# Fitting a nanobody to a bacterial PH domain-containing protein

How can a binder cover a surface that is both oily and charged? This site, on a PH domain-containing protein from Pseudomonadota, mixes aromatic and aliphatic side chains with carboxylates across helices and a loop. Burying nonpolar groups is generally favorable, but a carboxylate stripped of water needs new hydrogen-bond partners.

Target sequence: MDQRDEKRAWVTAIMTFIETQPYDPDRCARYVYTEALDAQAYRYRDRRLDTLLDTIGGMSAGDEFHYSRDELVEMLRSYLRDAE

Starting nanobody: QVQLVESGGGVVQPGRSLRLSCAASGSISSFTILGWYRQAPGKQRELVASITSGDDRINYADSVKGRFTISRDNSKNTMYLQMNSLKPEDTAVYYCYAFSFFLARISGDGDLDYWGQGTQVTVSS

Predicted starting complex, target first:
């Protein structure tokens, strides 16, 4: 599996988690933190992916930094469109 | 370890301006959130202004909108808070703040946020 396919599977898994669970920004941030470490996702050196992961993870910094479910899903879909 | 150092605080009359600076020992482009908090005596610390690097979203507390401007200069590893039309209610210790999801990722369970030591701003006639 090449790195492009791995990254796309990763972003799709995040989006599925957000869409299929009751929405909780802190839980989304924790999911991304745990999954990014397990997969060593930063090894791809992909700035768009790194920025996306950091944005979601940044929601753990406080309520002021929360995005809505729709905002997060659109960010993830935008990444997938641009990575094609 | 990241260090944040504030400068530019002082005593000024109402209606005047101050510019706070926050110099970082690491690259500020690696922080997810950069911001300023303030704490007046006997009050809880509150967010004044922040920049989220992913979408450059800028947030301001309602009490400072239109008067304060946050900015950054990545080449100088410095964040700024321009404070115009200062009021006595702005009197507080101002802290620069940084959050880095990336640094936590490479160090495992390390700290996600970093705080400066604070700089006093006093607005008094």
């Amino acid at each position: 599996m090449d790195q492009r396919d791995e990254k796309r599977a990763w972003v799709t898994a995040i989006m599925t988690f957000i869409e299929t669970q009751p929405y909780d920004p802190d839980r989304c941030a924790r999911y991304v933190y745990t999954e990014a470490l397990d997969a060593q996702a930063y090894r791809y050196r992909d700035r768009r992916l790194d920025t996306l992961l950091d944005t979601i993870g940044g929601m753990s910094a406080g309520d002021e930094f929360h995005y809505s479910r729709d905002e997060l899903v659109e960010m993830l879909r935008s990444y997938l469109r641009d990575a094609e | 370890q990241v260090q944040l150092v504030e400068s530019g605080g002082g005593v000024v009359q109402p209606g005047r301006s101050l510019r706070l600076s926050c110099a970082a020992s690491g690259s500020i482009s690696s922080f997810t959130i950069l911001g300023w908090y303030r704490q007046a005596p006997g009050k809880q610390r509150e967010l004044v202004a922040s920049i989220t690097s992913g979408d450059d979203r800028i947030n301001y507390a309602d009490s400072v909108k239109g008067r304060f401007t946050i900015s950054r200069d990545n080449s100088k590893n410095t964040m700024y808070l321009q404070m115009n039309s200062l009021k006595p209610e702005d009197t507080a210790v101002y802290y620069c703040y940084a959050f880095s999801f990336f640094l936590a990722r490479i160090s495992g369970d390390g700290d996600l946020d970093y705080w400066g030591q604070g700089t006093q701003v006093t607005v008094s006639s």

Numbering is sequential along each chain, not by an antibody scheme. All structures and binding effects here are computed, not measured. Each round makes substitutions in the current lead, initially the starting nanobody, and is compared with it.

## CDR2 and the middle of CDR3

Round 1, S50T/R57H/R105W, is predicted to destabilize the complex greatly. In the lead, binder Ser50 lies against target Phe65 and binder Arg57 against target Tyr67, while binder Arg105 hydrogen-bonds to target Tyr42 and pairs with target Asp54. Tryptophan cannot keep that salt bridge, but the variant has no reliable pose, so the cause stays open.

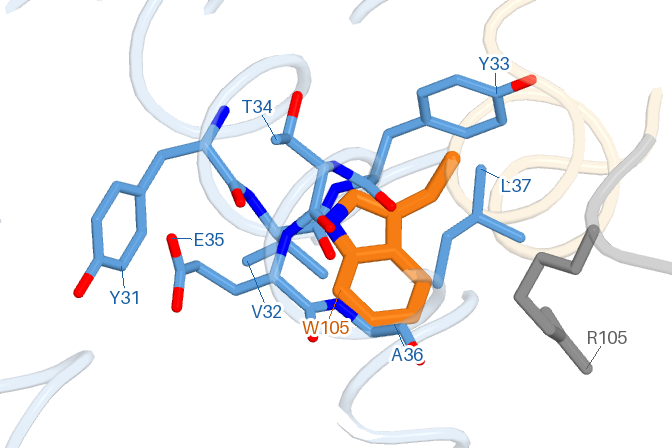
R105W laid onto the earlier pose near target Tyr33, Ala36 and Leu37, with the old side chain gray, the new orange and target residues blue. Each close-up shows one of several predicted models, with close polar atoms joined by dashes; the discussion ignores those that don't recur across predictions.

In round 2, G54I/R105F leaves predicted stability about unchanged, and the lead stays. Binder Gly54 hardly reaches the target, whereas isoleucine meets target Thr51, Leu52, Thr55 and Met75. Binder Phe105 rests on target Leu37 and Tyr42 but gives up arginine's polar bonds. Gains and losses may cancel.

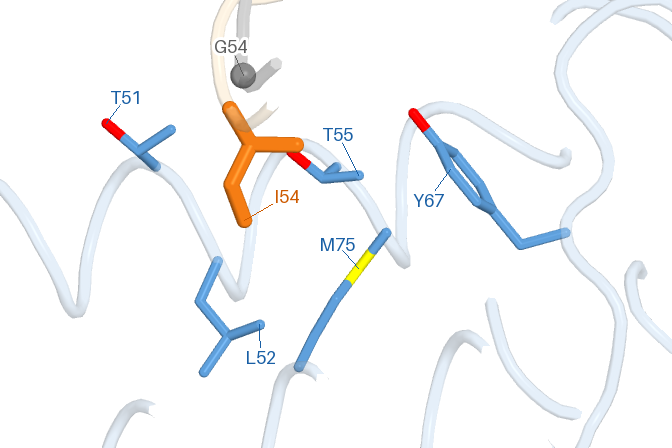
G54I beside target Thr51, Leu52, Thr55 and Met75.

Marked destabilization is predicted for round 3, R57I/N59L/A104R. In the lead, binder Arg57 contacts target Tyr67, binder Asn59 grazes target Glu64 and Phe65, and binder Ala104 has no consistent partner. Two polar CDR2 groups become hydrocarbon, which may suit this partly charged loop poorly, though no dependable pose emerges.

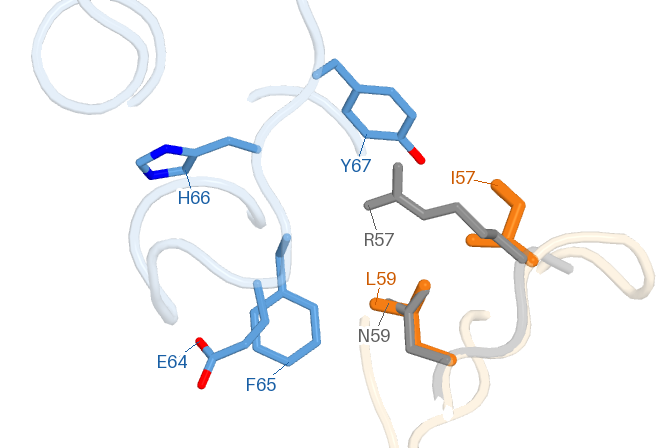
R57I/N59L laid onto the earlier pose near target Glu64, Phe65, His66 and Tyr67.

Round 4 tries S50K/R105F and is predicted to destabilize the complex severely, leaving its geometry uncertain. Since binder Phe105 is tolerated in round 2, suspicion falls on binder Lys50, which puts a long, charged chain where a small serine meets target Phe65.

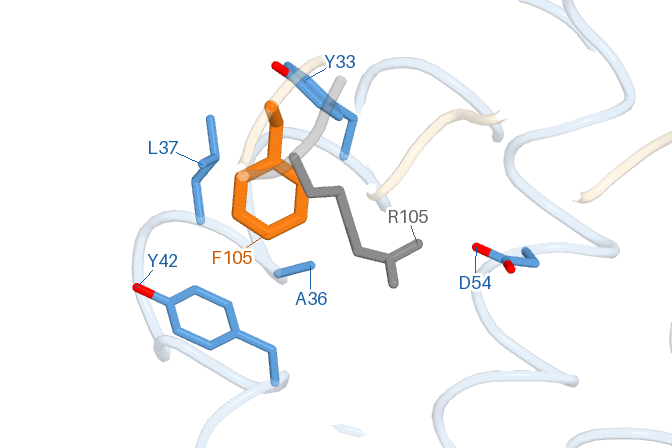
R105F with target Tyr33, Leu37, Tyr42 and Asp54.

G54I/R105F/D109E, round 5, makes little difference to predicted stability and is not kept. Binder Ile54 contacts target Thr51 and Thr55, and binder Phe105 contacts target Leu37. Neither acid at binder position 109 engages the target steadily, consistent with the resemblance to round 2.

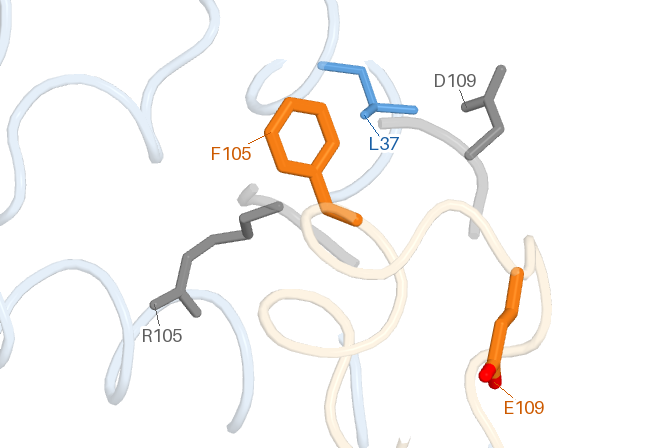
R105F/D109E with target Leu37, the old binder laid onto the new pose.

With D55L/R57F/F99Q in round 6, the complex is predicted to be much less stable. Leucine cannot supply the hydrogen bond from binder Asp55 to target Tyr67, and binder Arg57 loses its charge. Glutamine replaces the binder Phe99 ring that covers target Gly57, Gly58 and Ala61. Without a trustworthy pose, these possible costs cannot be separated.

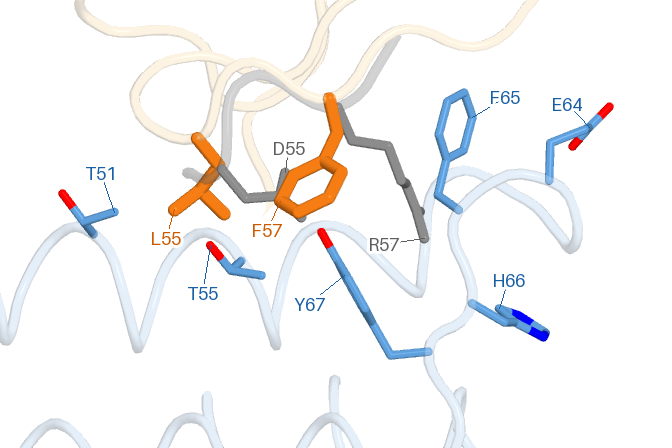
D55L/R57F laid onto the earlier pose near target Thr55, Phe65 and Tyr67.

Round 7, T32H/S50L/R57Q, is predicted to destabilize the complex sharply. Bulkier groups replace binder Thr32, against target Asp54, and binder Ser50, against target Phe65, while binder Arg57 again goes. Crowding is plausible, but the model cannot place this variant reliably.

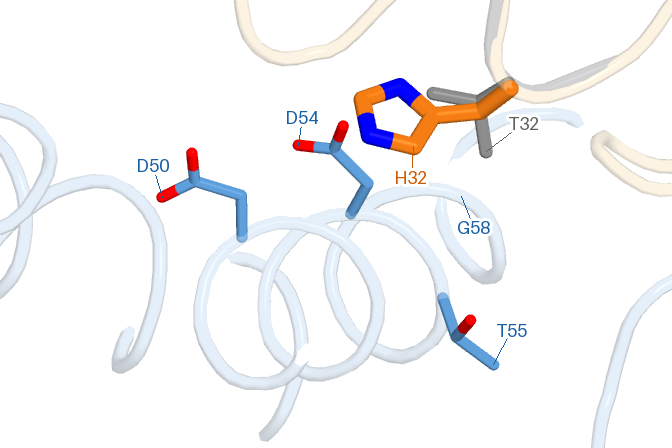
T32H laid onto the earlier pose near target Asp50, Asp54, Thr55 and Gly58.

## CDR3 against the target helices

Round 8, R105F/I106R/G110S, is predicted to stabilize the complex and becomes the current lead. Binder Phe105 keeps contact with target Tyr42, whose backbone accepts a hydrogen bond from binder Arg106, where isoleucine had no steady partner. Binder Ser110, like the glycine before it, makes no lasting contact. The salt bridge to target Asp54 disappears, but binder Ser100 now hydrogen-bonds to that carboxylate, perhaps compensating.

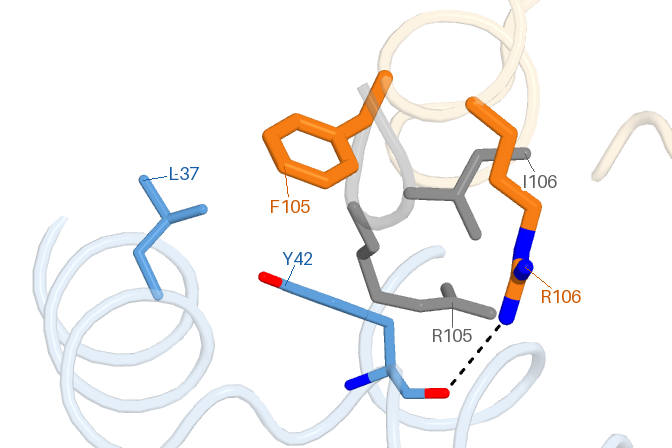
R105F/I106R with target Leu37 and Tyr42, the old binder laid onto the new pose.

For round 9, I33V/D55V/F101M, the prediction is strong destabilization, with no credible pose. Valine shortens binder Ile33, which touches target Gly58 and Phe65, and removes the hydrogen bond from binder Asp55 to target Tyr67. Flexible methionine replaces binder Phe101 against target Tyr33 and Leu37. Any of these could contribute.

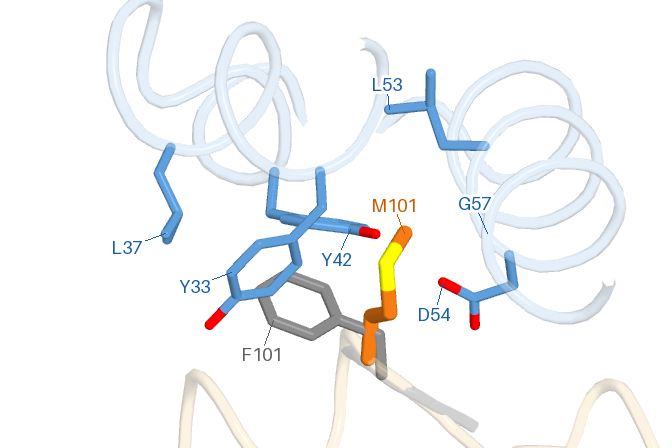
F101M with target Tyr33, Leu37, Leu53 and Asp54.

S50L/F102H in round 10 is predicted to destabilize the complex heavily, and its placement is unresolved. In the lead, binder Phe102 sits among target Ala36, Tyr42, Asp50, Leu53 and Asp54. Histidine may be too polar there, but enlarging binder Ser50 beside target Phe65 is also suspect.

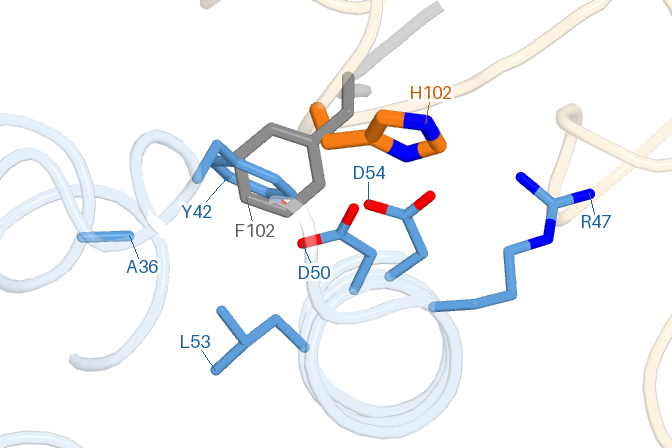
F102H among target Ala36, Tyr42, Asp50, Leu53 and Asp54.

A large predicted loss of stability follows N59D/S100L/F102I in round 11. In the lead, binder Asn59 hydrogen-bonds to the backbone of target Glu64, and binder Ser100 to target Asp54. Aspartate brings like charges together, leucine lacks serine's hydroxyl, and isoleucine removes the binder Phe102 ring. No convincing pose shows which matters.

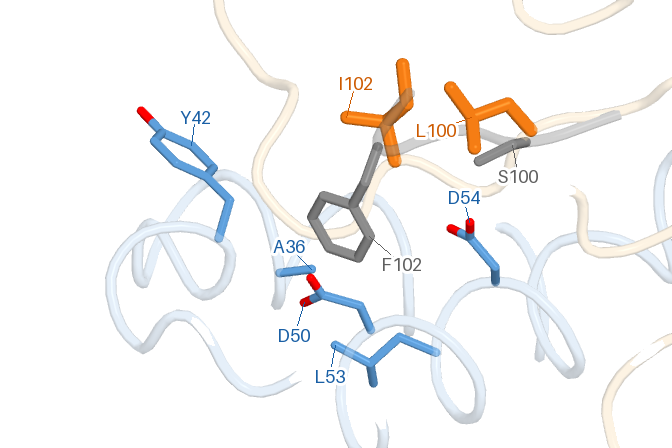
S100L/F102I laid onto the earlier pose near target Tyr42, Leu53 and Asp54.

Round 12, G54I/F99Y/F102I, is predicted to stabilize the complex greatly and takes over as the current lead. Binder Ile54 again reaches target Thr51, Leu52, Thr55 and Met75. Where binder Phe99 only rested on target Gly58, tyrosine covers target Asp54, Gly57 and Gly58 and hydrogen-bonds to the glycines' backbone, which no side chain shields. Binder Ile102 keeps most of phenylalanine's neighbors, and its backbone bonds to target Asp54, as does binder Thr32. Credit is shared, but Ile102 alone now seems an unlikely explanation for round 11.

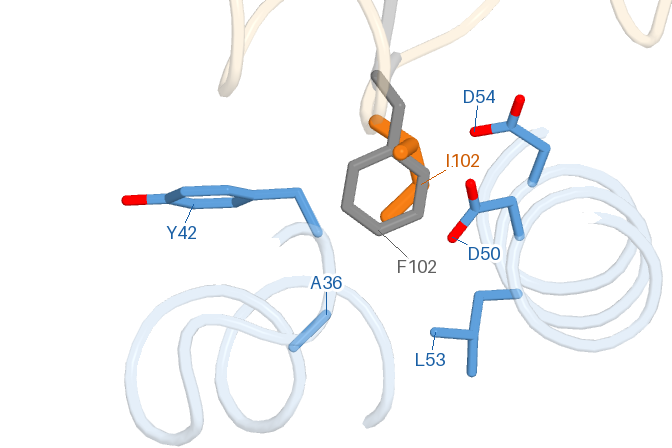
F102I among target Tyr42, Asp50, Leu53 and Asp54.

## The CDR3 stem and the neighboring loops

Round 13 introduces T52I/F101L/L112G, which is predicted to stabilize the complex and is carried forward. Binder Ile52 spans target Phe65 and Tyr67, where threonine met only Tyr67. Binder Leu101 touches less than phenylalanine did, yet retains target Tyr33 and the backbone bond to target Asp54. Binder Gly112 gives up leucine's contact with target Tyr33, which gains a hydrogen bond from the binder Ser110 backbone. Smaller side chains may let CDR3 settle differently.

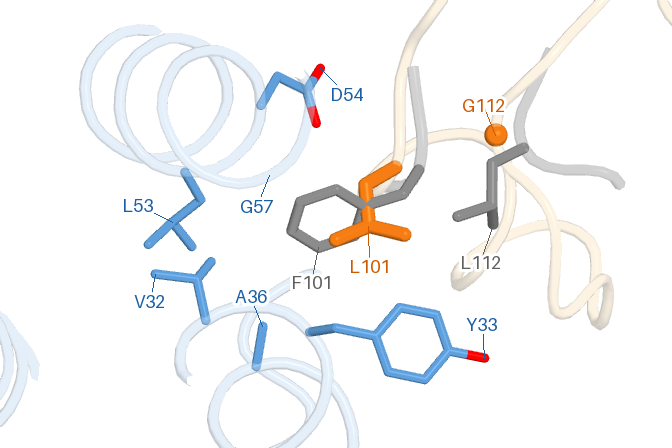
F101L/L112G near target Val32, Tyr33, Leu53 and Asp54.

The complex is predicted to gain stability with S107L/D113N, so round 14 supplies the current lead. Binder position 107 has no steady partner before or after, and binder position 113 still only brushes target Ala61. Binder Tyr97 gains target Phe65, while binder Arg106 loses its hydrogen bond. The contacts do not explain the gain, though removing a negative charge might help near an acidic target.

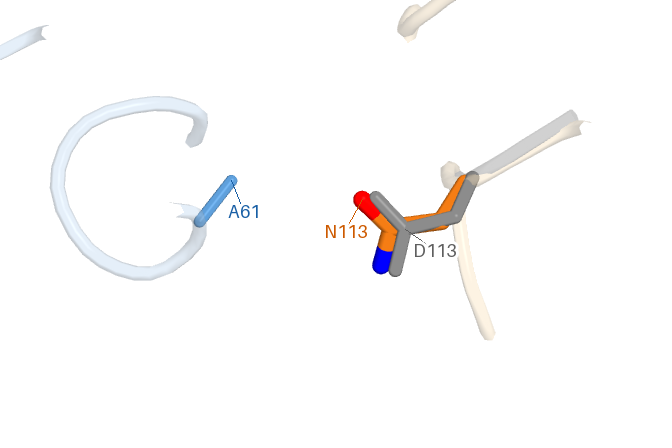
D113N beside target Ala61.

Round 15, S30P/R57N/F105W, is predicted to destabilize the complex substantially. In the lead, binder Arg57 lies on target Tyr67, hydrogen-bonds to the target His66 backbone and forms a salt bridge with target Glu71; the shorter asparagine merely skims Tyr67. Binder Trp105 keeps target Leu37 and Tyr42 but loses phenylalanine's contacts with target Tyr33 and Ala36. Binder position 30 stays peripheral, so the other two substitutions look likelier causes.

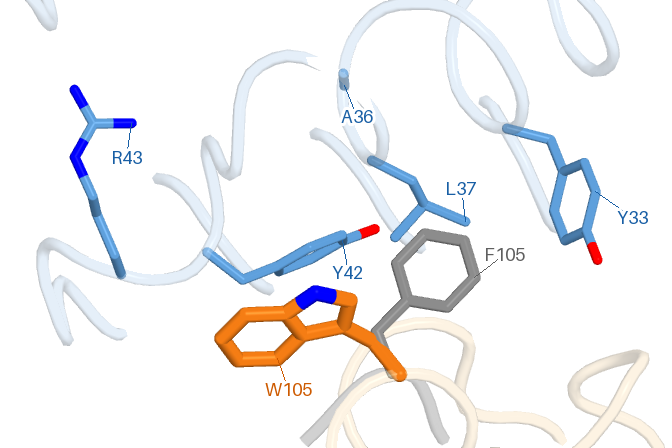
F105W with target Tyr33, Ala36, Leu37 and Tyr42.

In round 16, S30T/I54V/N113L brings a steep predicted drop in stability. Binder Val54, a carbon shorter than isoleucine, no longer reaches target Leu52. Binder Thr30 remains marginal, binder Leu113 loses asparagine's faint contact with target Ala61, and the bond from binder Ser110 to target Tyr33 vanishes. These modest changes only partly explain so large an effect.

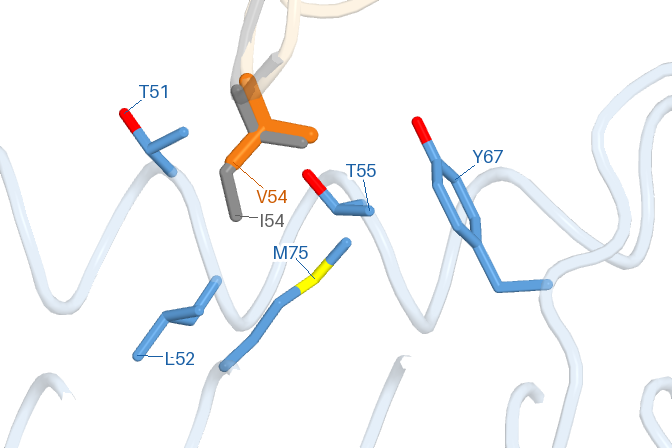
I54V beside target Thr51, Leu52, Thr55 and Met75.

Round 17, T32L/I52M/F105G, is predicted to destabilize the complex considerably. Binder Leu32 touches target Asp54 and Thr55 but lacks threonine's hydrogen bond to Asp54. Binder Met52 keeps isoleucine's aromatic partners. Binder Gly105 all but vacates the patch formed by target Tyr33, Ala36, Leu37 and Tyr42. The lost ring and hydroxyl are the probable costs.

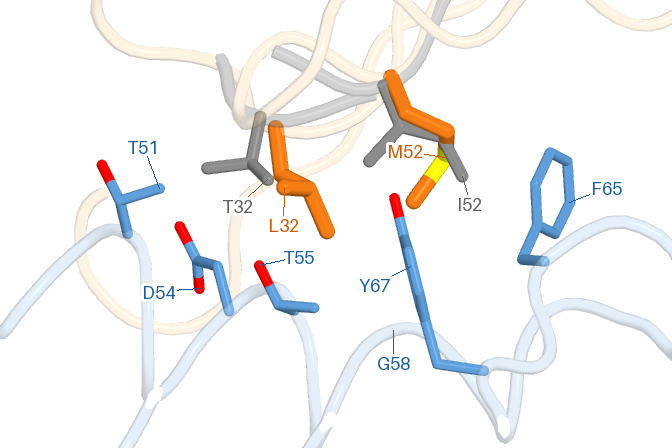
T32L/I52M near target Asp54, Thr55, Phe65 and Tyr67.

## What the target asks of a binder

The best design comes from round 14 and includes the substitutions of rounds 8, 12 and 13. Its complex is confidently modelled and predicted to be far more stable than the starting one.

Final nanobody: QVQLVESGGGVVQPGRSLRLSCAASGSISSFTILGWYRQAPGKQRELVASIISIDDRINYADSVKGRFTISRDNSKNTMYLQMNSLKPEDTAVYYCYAYSLILAFRLGDSDGNYWGQGTQVTVSS

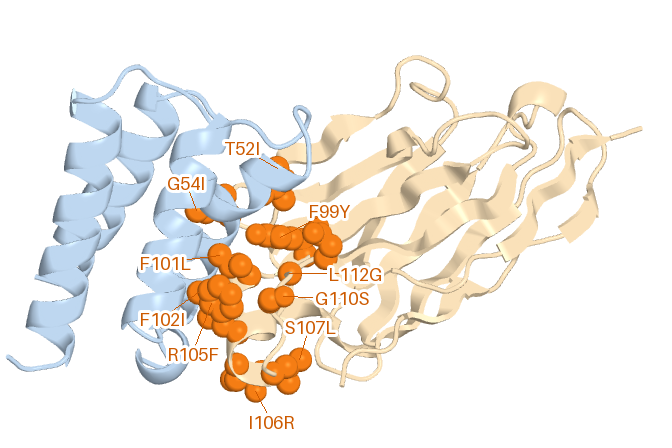
The final complex, target pale blue and binder pale orange, with side chains that differ from the start as orange spheres.

The predictions favor surrounding target Asp54 with hydrogen-bond donors: binder Thr32, Ser100 and the backbone of positions 101 and 102. Around these, they favor fitted nonpolar groups, with binder Leu101, Ile102 and Phe105 across the target's Tyr33 and Tyr42 region, and binder Ile54 reaching target Leu52 and Met75. Binder Tyr99 offers both a ring and a hydroxyl to target Gly57 and Gly58.

At the target loop, they favor binder Ile33 and Ile52 against Phe65, with polar binder Asp55, Arg57 and Asn59 serving target Tyr67, Glu71 and the loop backbone.

They disfavor enlarging binder Ser50, replacing binder Arg57, removing the polar partners of target Asp54 or Tyr67, and putting tryptophan or glycine at binder position 105. Because substitutions always come in groups, each single-position preference remains an inference.